User: Which surface of the target, an archaeal topoisomerase, does this nanobody cover?

Target: MFEDWDEWIRSLKKDSKEKLILVEGKKDKKALTMLGIRPEAIITLKGKAMFKIVEEIVDYGKECIILFDLDKKGKELYAEISKLLRRFGIKVDNRYRNFLFKTKLRQIEGILHYLKTIEA

Starting nanobody: EVQLVESGGGLVQPGGSLRLSCAASGFTISSYAMAWFRQAPGKEREFVAESSKHLPPLYGASVVGRFTMSRDDSKNTVYLQMNSLRAEDTAVYYCAAASYSSDDPGYSYWGQGTLVTVSS

Computed backbone of the complex, before any changes:
Amino acid sequence: MFEDWDEWIRSLKKDSKEKLILVEGKKDKKALTMLGIRPEAIITLKGKAMFKIVEEIVDYGKECIILFDLDKKGKELYAEISKLLRRFGIKVDNRYRNFLFKTKLRQIEGILHYLKTIEA
Amino acid sequence: EVQLVESGGGLVQPGGSLRLSCAASGFTISSYAMAWFRQAPGKEREFVAESSKHLPPLYGASVVGRFTMSRDDSKNTVYLQMNSLRAEDTAVYYCAAASYSSDDPGYSYWGQGTLVTVSS
Repeated sequence: MFEDWDEWIRSLKKDSKEKLILVEGKKDKKALTMLGIRPEAIITLKGKAMFKIVEEIVDYGKECIILFDLDKKGKELYAEISKLLRRFGIKVDNRYRNFLFKTKLRQIEGILHYLKTIEA
Repeated sequence: EVQLVESGGGLVQPGGSLRLSCAASGFTISSYAMAWFRQAPGKEREFVAESSKHLPPLYGASVVGRFTMSRDDSKNTVYLQMNSLRAEDTAVYYCAAASYSSDDPGYSYWGQGTLVTVSS
């Protein structure tokens, strides 16, 4: 379990070397990249056919971190994608998502702004 | 000219069945992943099913076990068999196509839709 945002960010940077990070769209990917996460580890879902998403994940063959928005739509998408990944034997690391539920952040694309507001 | 034309929609009672067809022209479906989506009034478009050459069929969580997608390459047509229909299945159903070889990872072609109404 992560104790604070500094640990969460450091661990995510480290894990991005061995795990894929799934996000909904380009703005989410940009926000994580600006935090220093390798863009090569980040796969976006929006605008892609389902077979393309599954192929990108399965071809890579690594454990996944899923960082979707925490609203109703994001929870439904998480359930759908987690089920698909399970069918193909891909493990999901839930620690990063579980930490976000303990915070007030609900939209991944807003993470940089959110962090600035709590740093004061 | 590329076209996807859906047919087979209509009014059906709860618990009933319908079979939708999507006839493609202007391209050969063997080179494409074919998918069904649906959109209820006031809702976002929802993924229903996808057939592609390298993966088992994919289904949305709300329809798995009740809907079956199939394709007939000789007729350049895909089908959606919908069983055990419920009121929440009421929607306009769209056929979509995504090329295996395109630089664009999304669905390039969409049909105009066919209305399915599930009502007593």

Expert: It covers a hydrophobic helical patch formed by the target's Met50, Phe51, Val54, Leu84 and Phe88, along with the loop from Gly47 to Ala49 and nearby lysines. Numbering is sequential along each chain, with no antibody scheme. Every structure and binding outcome here is computed, not measured. Each mutant is compared with the template, the best design so far.

User: What happens with tryptophan in place of Glu50, in the binder's CDR2?

Expert: Predicted binding is much weaker. Glu50 hydrogen-bonds to the backbone of the target's Met50 and Phe51 and rests against both. The mutant finds no reliable pose, probably because a bulky ring cannot replace that hydrogen-bond acceptor.

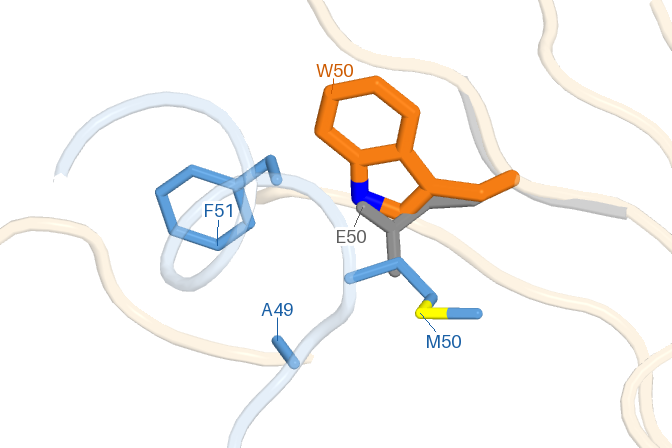
Tryptophan (orange) in place of Glu50 (gray), overlaid on the template's pose beside the target's Ala49, Met50 and Phe51 (blue). The close-ups each come from a single predicted structure, whose polar contacts are dashed; some don't hold up in repeat predictions, and the text doesn't count them.

User: And aspartate in place of Pro105, in CDR3?

Expert: Computed binding goes up, and this mutant becomes the template. Aspartate keeps proline's packing on the target's Lys48 and its backbone hydrogen bond with Ala49, but no longer packs on Lys52. A negative charge plausibly suits these lysines. Elsewhere, the binder's Leu55 gains contact with target Glu55, while its Glu50 stops packing on target Met50.

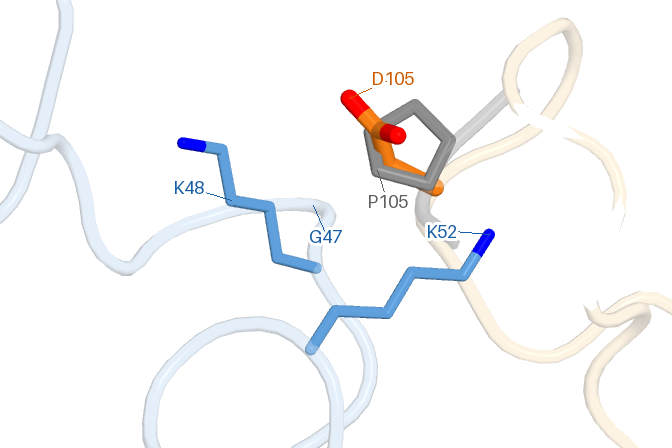
Aspartate in place of Pro105, with the target's Gly47, Lys48 and Lys52.

User: What about asparagine in place of Asp104, next door?

Expert: Predicted binding is essentially unchanged, so the template stays. Both residues hydrogen-bond to the target's Lys52 through their backbone, which may explain why the charge matters little.

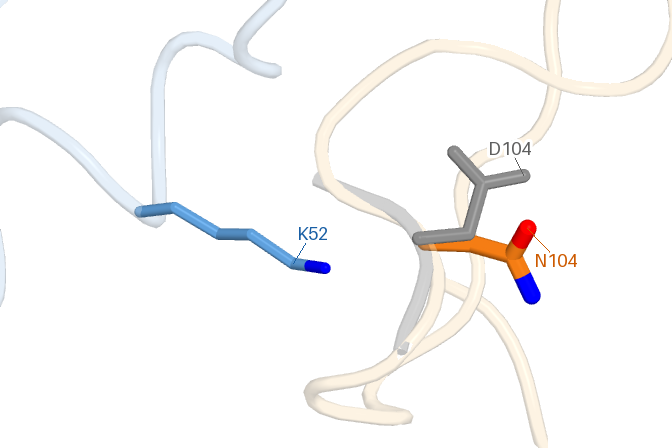
Asparagine in place of Asp104, with the target's Lys52.

User: How does tyrosine in place of Glu50 fare?

Expert: Computed binding goes down sharply. Glutamate's hydrogen bond to the backbone of target Phe51 gives way to an uncertain pose. As with tryptophan, the ring is probably too large.

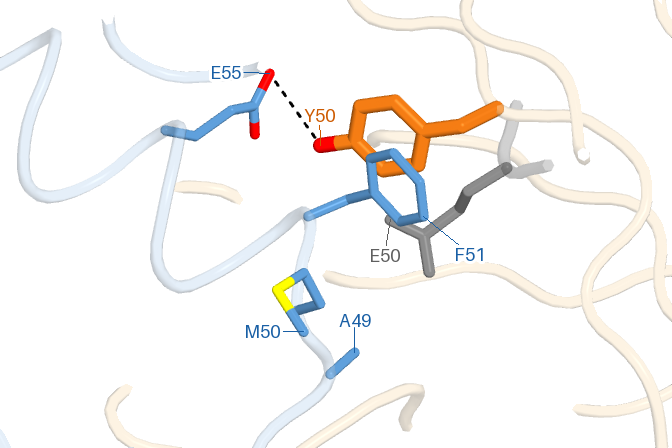
Tyrosine in place of Glu50, with the target's Ala49, Met50, Phe51 and Glu55.

User: Phenylalanine in place of Tyr107, in CDR3?

Expert: Predicted binding is greatly reduced. Tyr107 lies against the target's Ala49 and hydrogen-bonds to the backbone of Met50. The swap removes only the hydroxyl, yet no convincing pose remains, suggesting that this bond is an anchor.

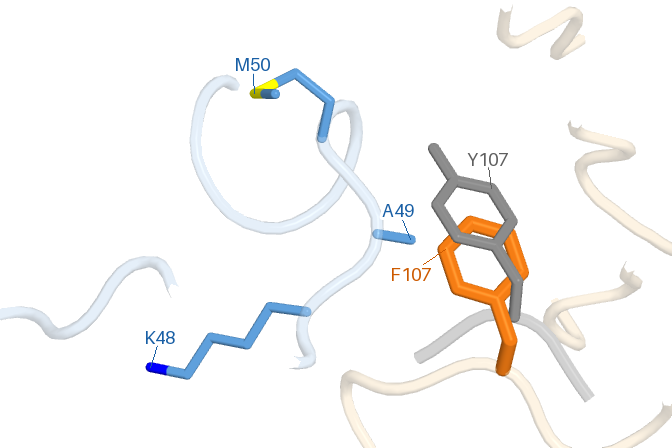
Phenylalanine in place of Tyr107, with the target's Lys48, Ala49 and Met50.

User: What does isoleucine in place of Tyr59 do in CDR2?

Expert: Predicted binding is stronger, making this the new template. Both residues only graze the target's Leu84 and Arg87, so the contacts don't explain the gain.

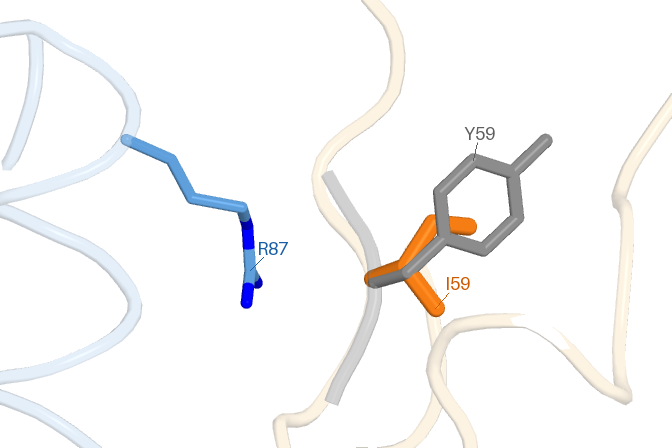
Isoleucine in place of Tyr59, with the target's Arg87.

User: And valine in place of Tyr100, in CDR3?

Expert: Computed binding goes down a long way. Valine still touches the target's Phe51, but presumably covers it less well than a ring does. The binder's Ser101 also loses its backbone hydrogen bond to target Lys52, and a new salt bridge from binder Asp105 to that lysine doesn't compensate.

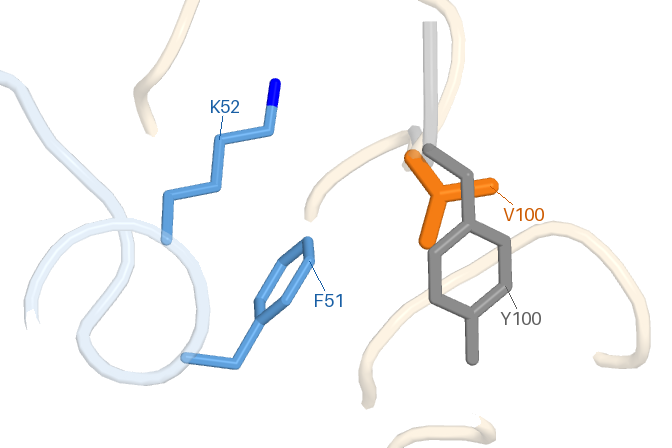
Valine in place of Tyr100, with the target's Phe51 and Lys52.

User: Leucine in place of Tyr107?

Expert: Predicted binding is far weaker. Leucine cannot make tyrosine's hydrogen bond to the backbone of target Met50, and the complex has no dependable pose.

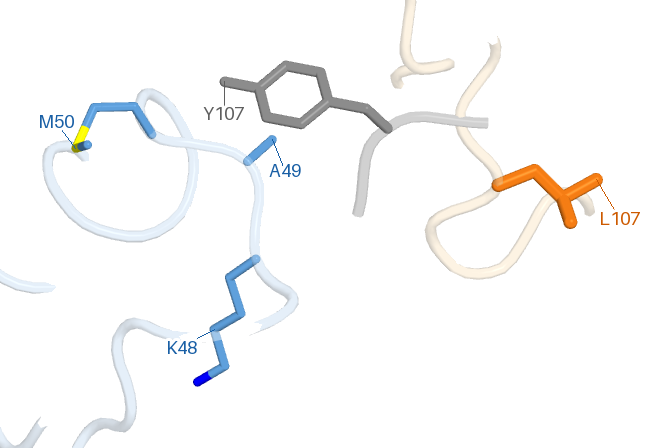
Leucine in place of Tyr107, overlaid on the template's pose with the target's Lys48, Ala49 and Met50.

User: What about valine in place of Ser99, in CDR3?

Expert: Predicted binding is sharply reduced. Ser99 hydrogen-bonds to the target's Lys52 through its backbone, which valine could do in principle, yet the pose becomes uncertain. The branched side chain may disturb the loop's shape.

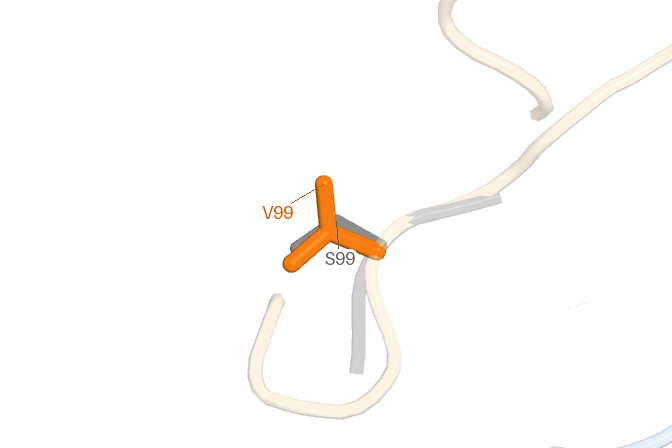
Valine in place of Ser99, overlaid on the template's pose, with no target residue near enough to draw.

User: And isoleucine in place of Tyr107?

Expert: Computed binding goes down steeply, with no reliable pose. Like phenylalanine and leucine, isoleucine has no hydroxyl for the backbone of target Met50, so hydrophobicity alone seems insufficient here.

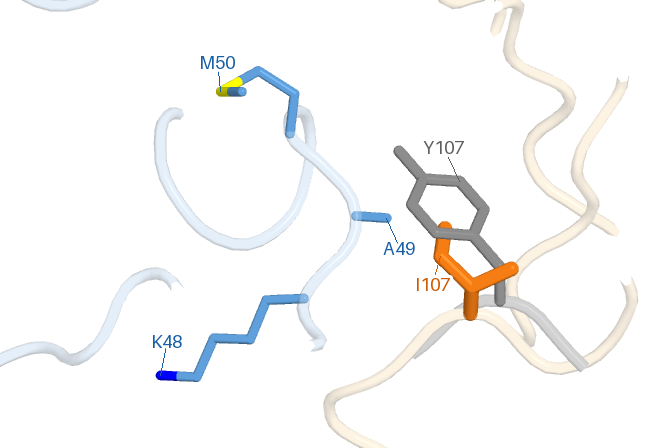
Isoleucine in place of Tyr107, with the target's Lys48, Ala49 and Met50.

User: How does tyrosine in place of Leu55 do in CDR2?

Expert: Predicted binding is much weaker. Tyrosine keeps leucine's contacts with the target's Phe51, Val54 and Phe88, but loses Glu55. Although a few contacts form elsewhere, the binder's Ser52 and Leu58 come off target Phe51, and its Pro56 comes off Phe88. The larger ring seems to push its neighbors away.

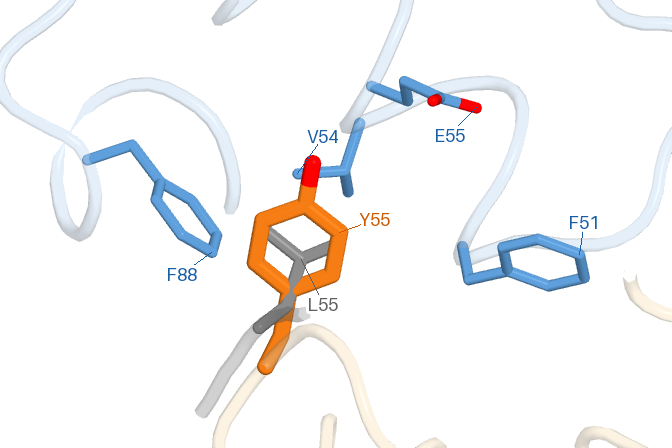
Tyrosine in place of Leu55, with the target's Phe51, Val54, Glu55 and Phe88.

User: Tyrosine in place of Ser99?

Expert: Predicted binding is greatly reduced. The nanobody adopts a different pose, where tyrosine merely brushes the target's Lys83 and the backbone bond to Lys52 is gone. Taken with valine, this suggests the position needs a small residue.

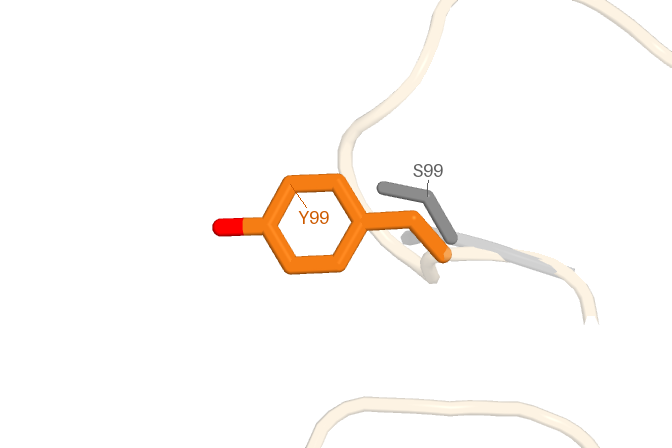
Tyrosine in place of Ser99, with the template overlaid on the mutant's pose and no target residue near enough to draw.

User: What about two swaps, aspartate in place of Ser52 in CDR2 and alanine in place of Gly106 in CDR3?

Expert: Computed binding goes down heavily. In the template, Ser52 sits against the target's Phe51, and Gly106 lightly touches the loop from Gly47 to Ala49. The mutant has no trustworthy pose. A charge beside the ring or a methyl beside the loop could be responsible, but neither is tested alone.

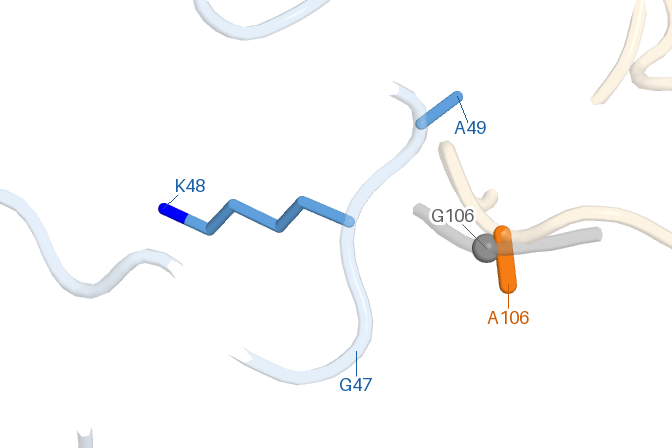
Alanine in place of Gly106, with the target's Gly47, Lys48 and Ala49.

User: Proline in place of Leu55?

Expert: Predicted binding is weaker. Proline gives up leucine's packing on the target's Phe51, Val54, Glu55 and Phe88, and only skims Arg87. The binder's Pro56 trades its contact with Phe88 for a backbone hydrogen bond to Arg87. Proline probably lacks the reach to fill this site.

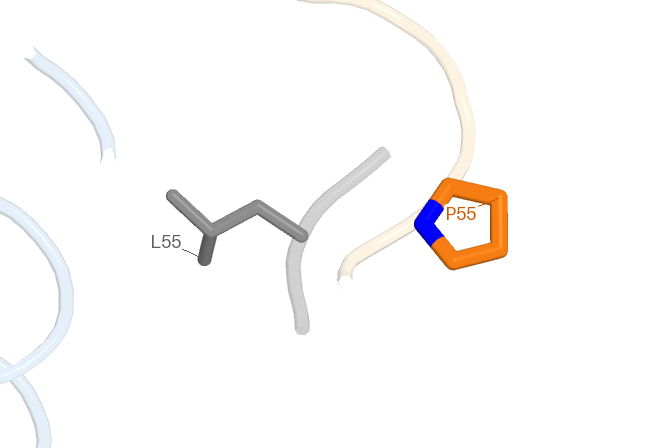
Proline in place of Leu55, with the template overlaid on the mutant's pose and no target residue near enough to draw.

User: And asparagine in place of Leu58, in CDR2?

Expert: Predicted binding is far weaker. Leu58 nestles among the target's Met50, Phe51, Val54, Leu84 and Phe88. With asparagine the pose is uncertain, likely because a polar amide is costly to bury there.

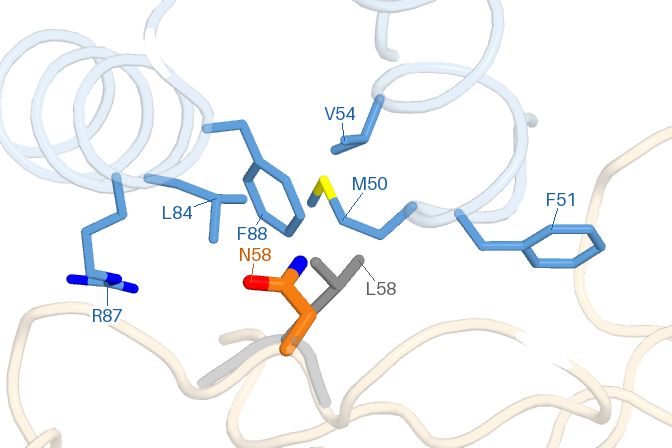
Asparagine in place of Leu58, overlaid on the template's pose with the target's Met50, Phe51, Val54, Leu84, Arg87 and Phe88.

User: What about leucine in place of Asp104 together with glycine in place of Asp105?

Expert: Computed binding goes down a great deal. Glycine keeps the backbone bond with target Ala49 but loses the packing on Lys48, which leucine hardly reaches. The binder's Ser99, Ser101 and position 104 all lose their backbone bonds to target Lys52. The loop may have loosened, though neither swap can be singled out.

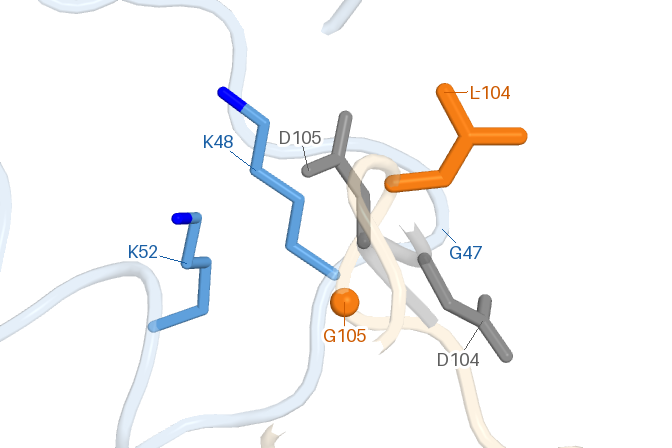
Leucine in place of Asp104 and glycine in place of Asp105, with the target's Gly47, Lys48 and Lys52.

User: Methionine in place of Leu58?

Expert: Predicted binding is about the same, and the template stays. Methionine holds on to the target's Met50, Phe51 and Phe88 but loses Val54 and Leu84. Staying hydrophobic appears to be enough to avoid a penalty.

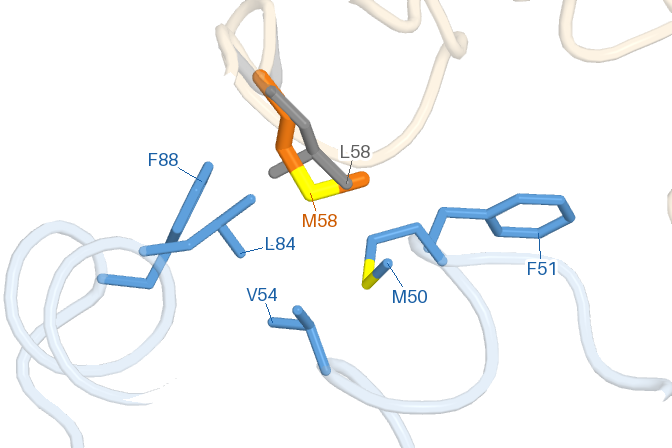
Methionine in place of Leu58, with the target's Met50, Phe51, Val54, Leu84 and Phe88.

User: And isoleucine in place of Leu58 together with asparagine in place of Asp104?

Expert: Predicted binding is improved, and both swaps enter the template. Isoleucine touches the same target residues as leucine, and asparagine keeps the backbone bond to target Lys52. The asparagine swap was neutral in an earlier template, which hints at a better fit for isoleucine, but that swap is never tested alone.

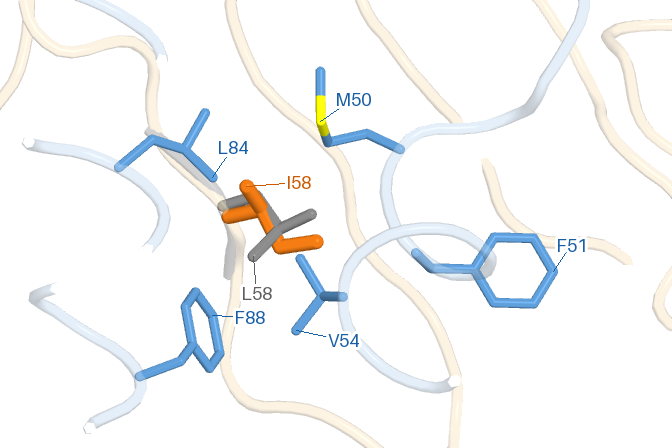
Isoleucine in place of Leu58, with the target's Met50, Phe51, Val54, Leu84 and Phe88.

User: How about tyrosine in place of Asp105?

Expert: Predicted binding is greatly reduced. In this template, Asp105 packs and forms a salt bridge with the target's Lys48, and shares a backbone hydrogen bond with Ala49. Tyrosine loses these and only grazes Gly47 and Lys48, while the binder's Ser99 lets go of target Lys52. Both the added bulk and the lost charge may contribute.

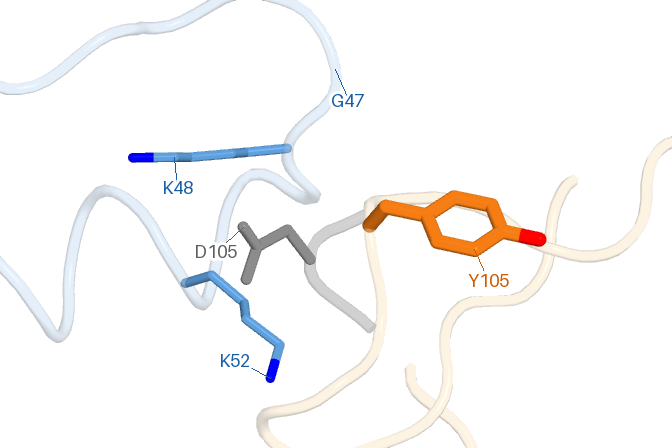
Tyrosine in place of Asp105, with the target's Gly47, Lys48 and Lys52.

User: Which design comes out best, and what does this target want from a binder?

Expert: The best carries Ile58, Ile59, Asn104 and Asp105. Its predicted binding is much stronger than the starting nanobody's, and its interface is modelled with confidence.

Final nanobody: EVQLVESGGGLVQPGGSLRLSCAASGFTISSYAMAWFRQAPGKEREFVAESSKHLPPIIGASVVGRFTMSRDDSKNTVYLQMNSLRAEDTAVYYCAAASYSSDNDGYSYWGQGTLVTVSS

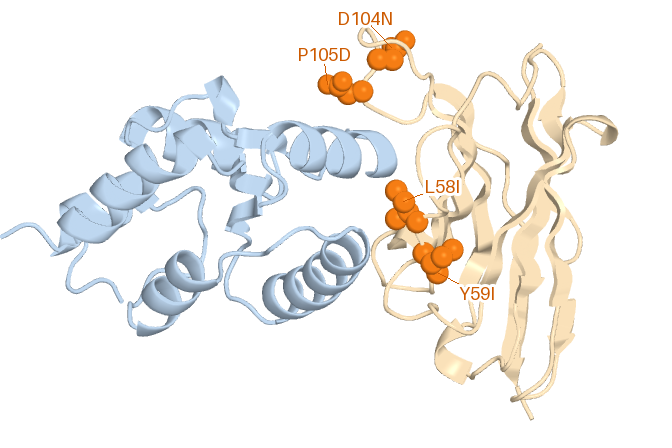
The final complex, with the target pale blue, the binder pale orange and the side chains that differ from the start as orange spheres.

On the target's hydrophobic patch, the predictions favor leucine at binder position 55, a nonpolar residue such as isoleucine at 58, and tyrosine at 100 against target Phe51. They favor keeping the binder's Glu50 and Tyr107, whose side chains hydrogen-bond to the target backbone at Phe51 and Met50.

Beside the target's Lys48 and Lys52, they favor aspartate at binder position 105, a small serine at 99, and aspartate or asparagine at 104, with CDR3's backbone hydrogen bonds intact. At the rim, they prefer isoleucine to tyrosine at 59, for reasons that remain unclear.

They disfavor large rings at binder positions 50, 55, 99 and 105, proline at 55, valine at 99 or 100, a polar residue at 58, and loss of the hydroxyl at 107.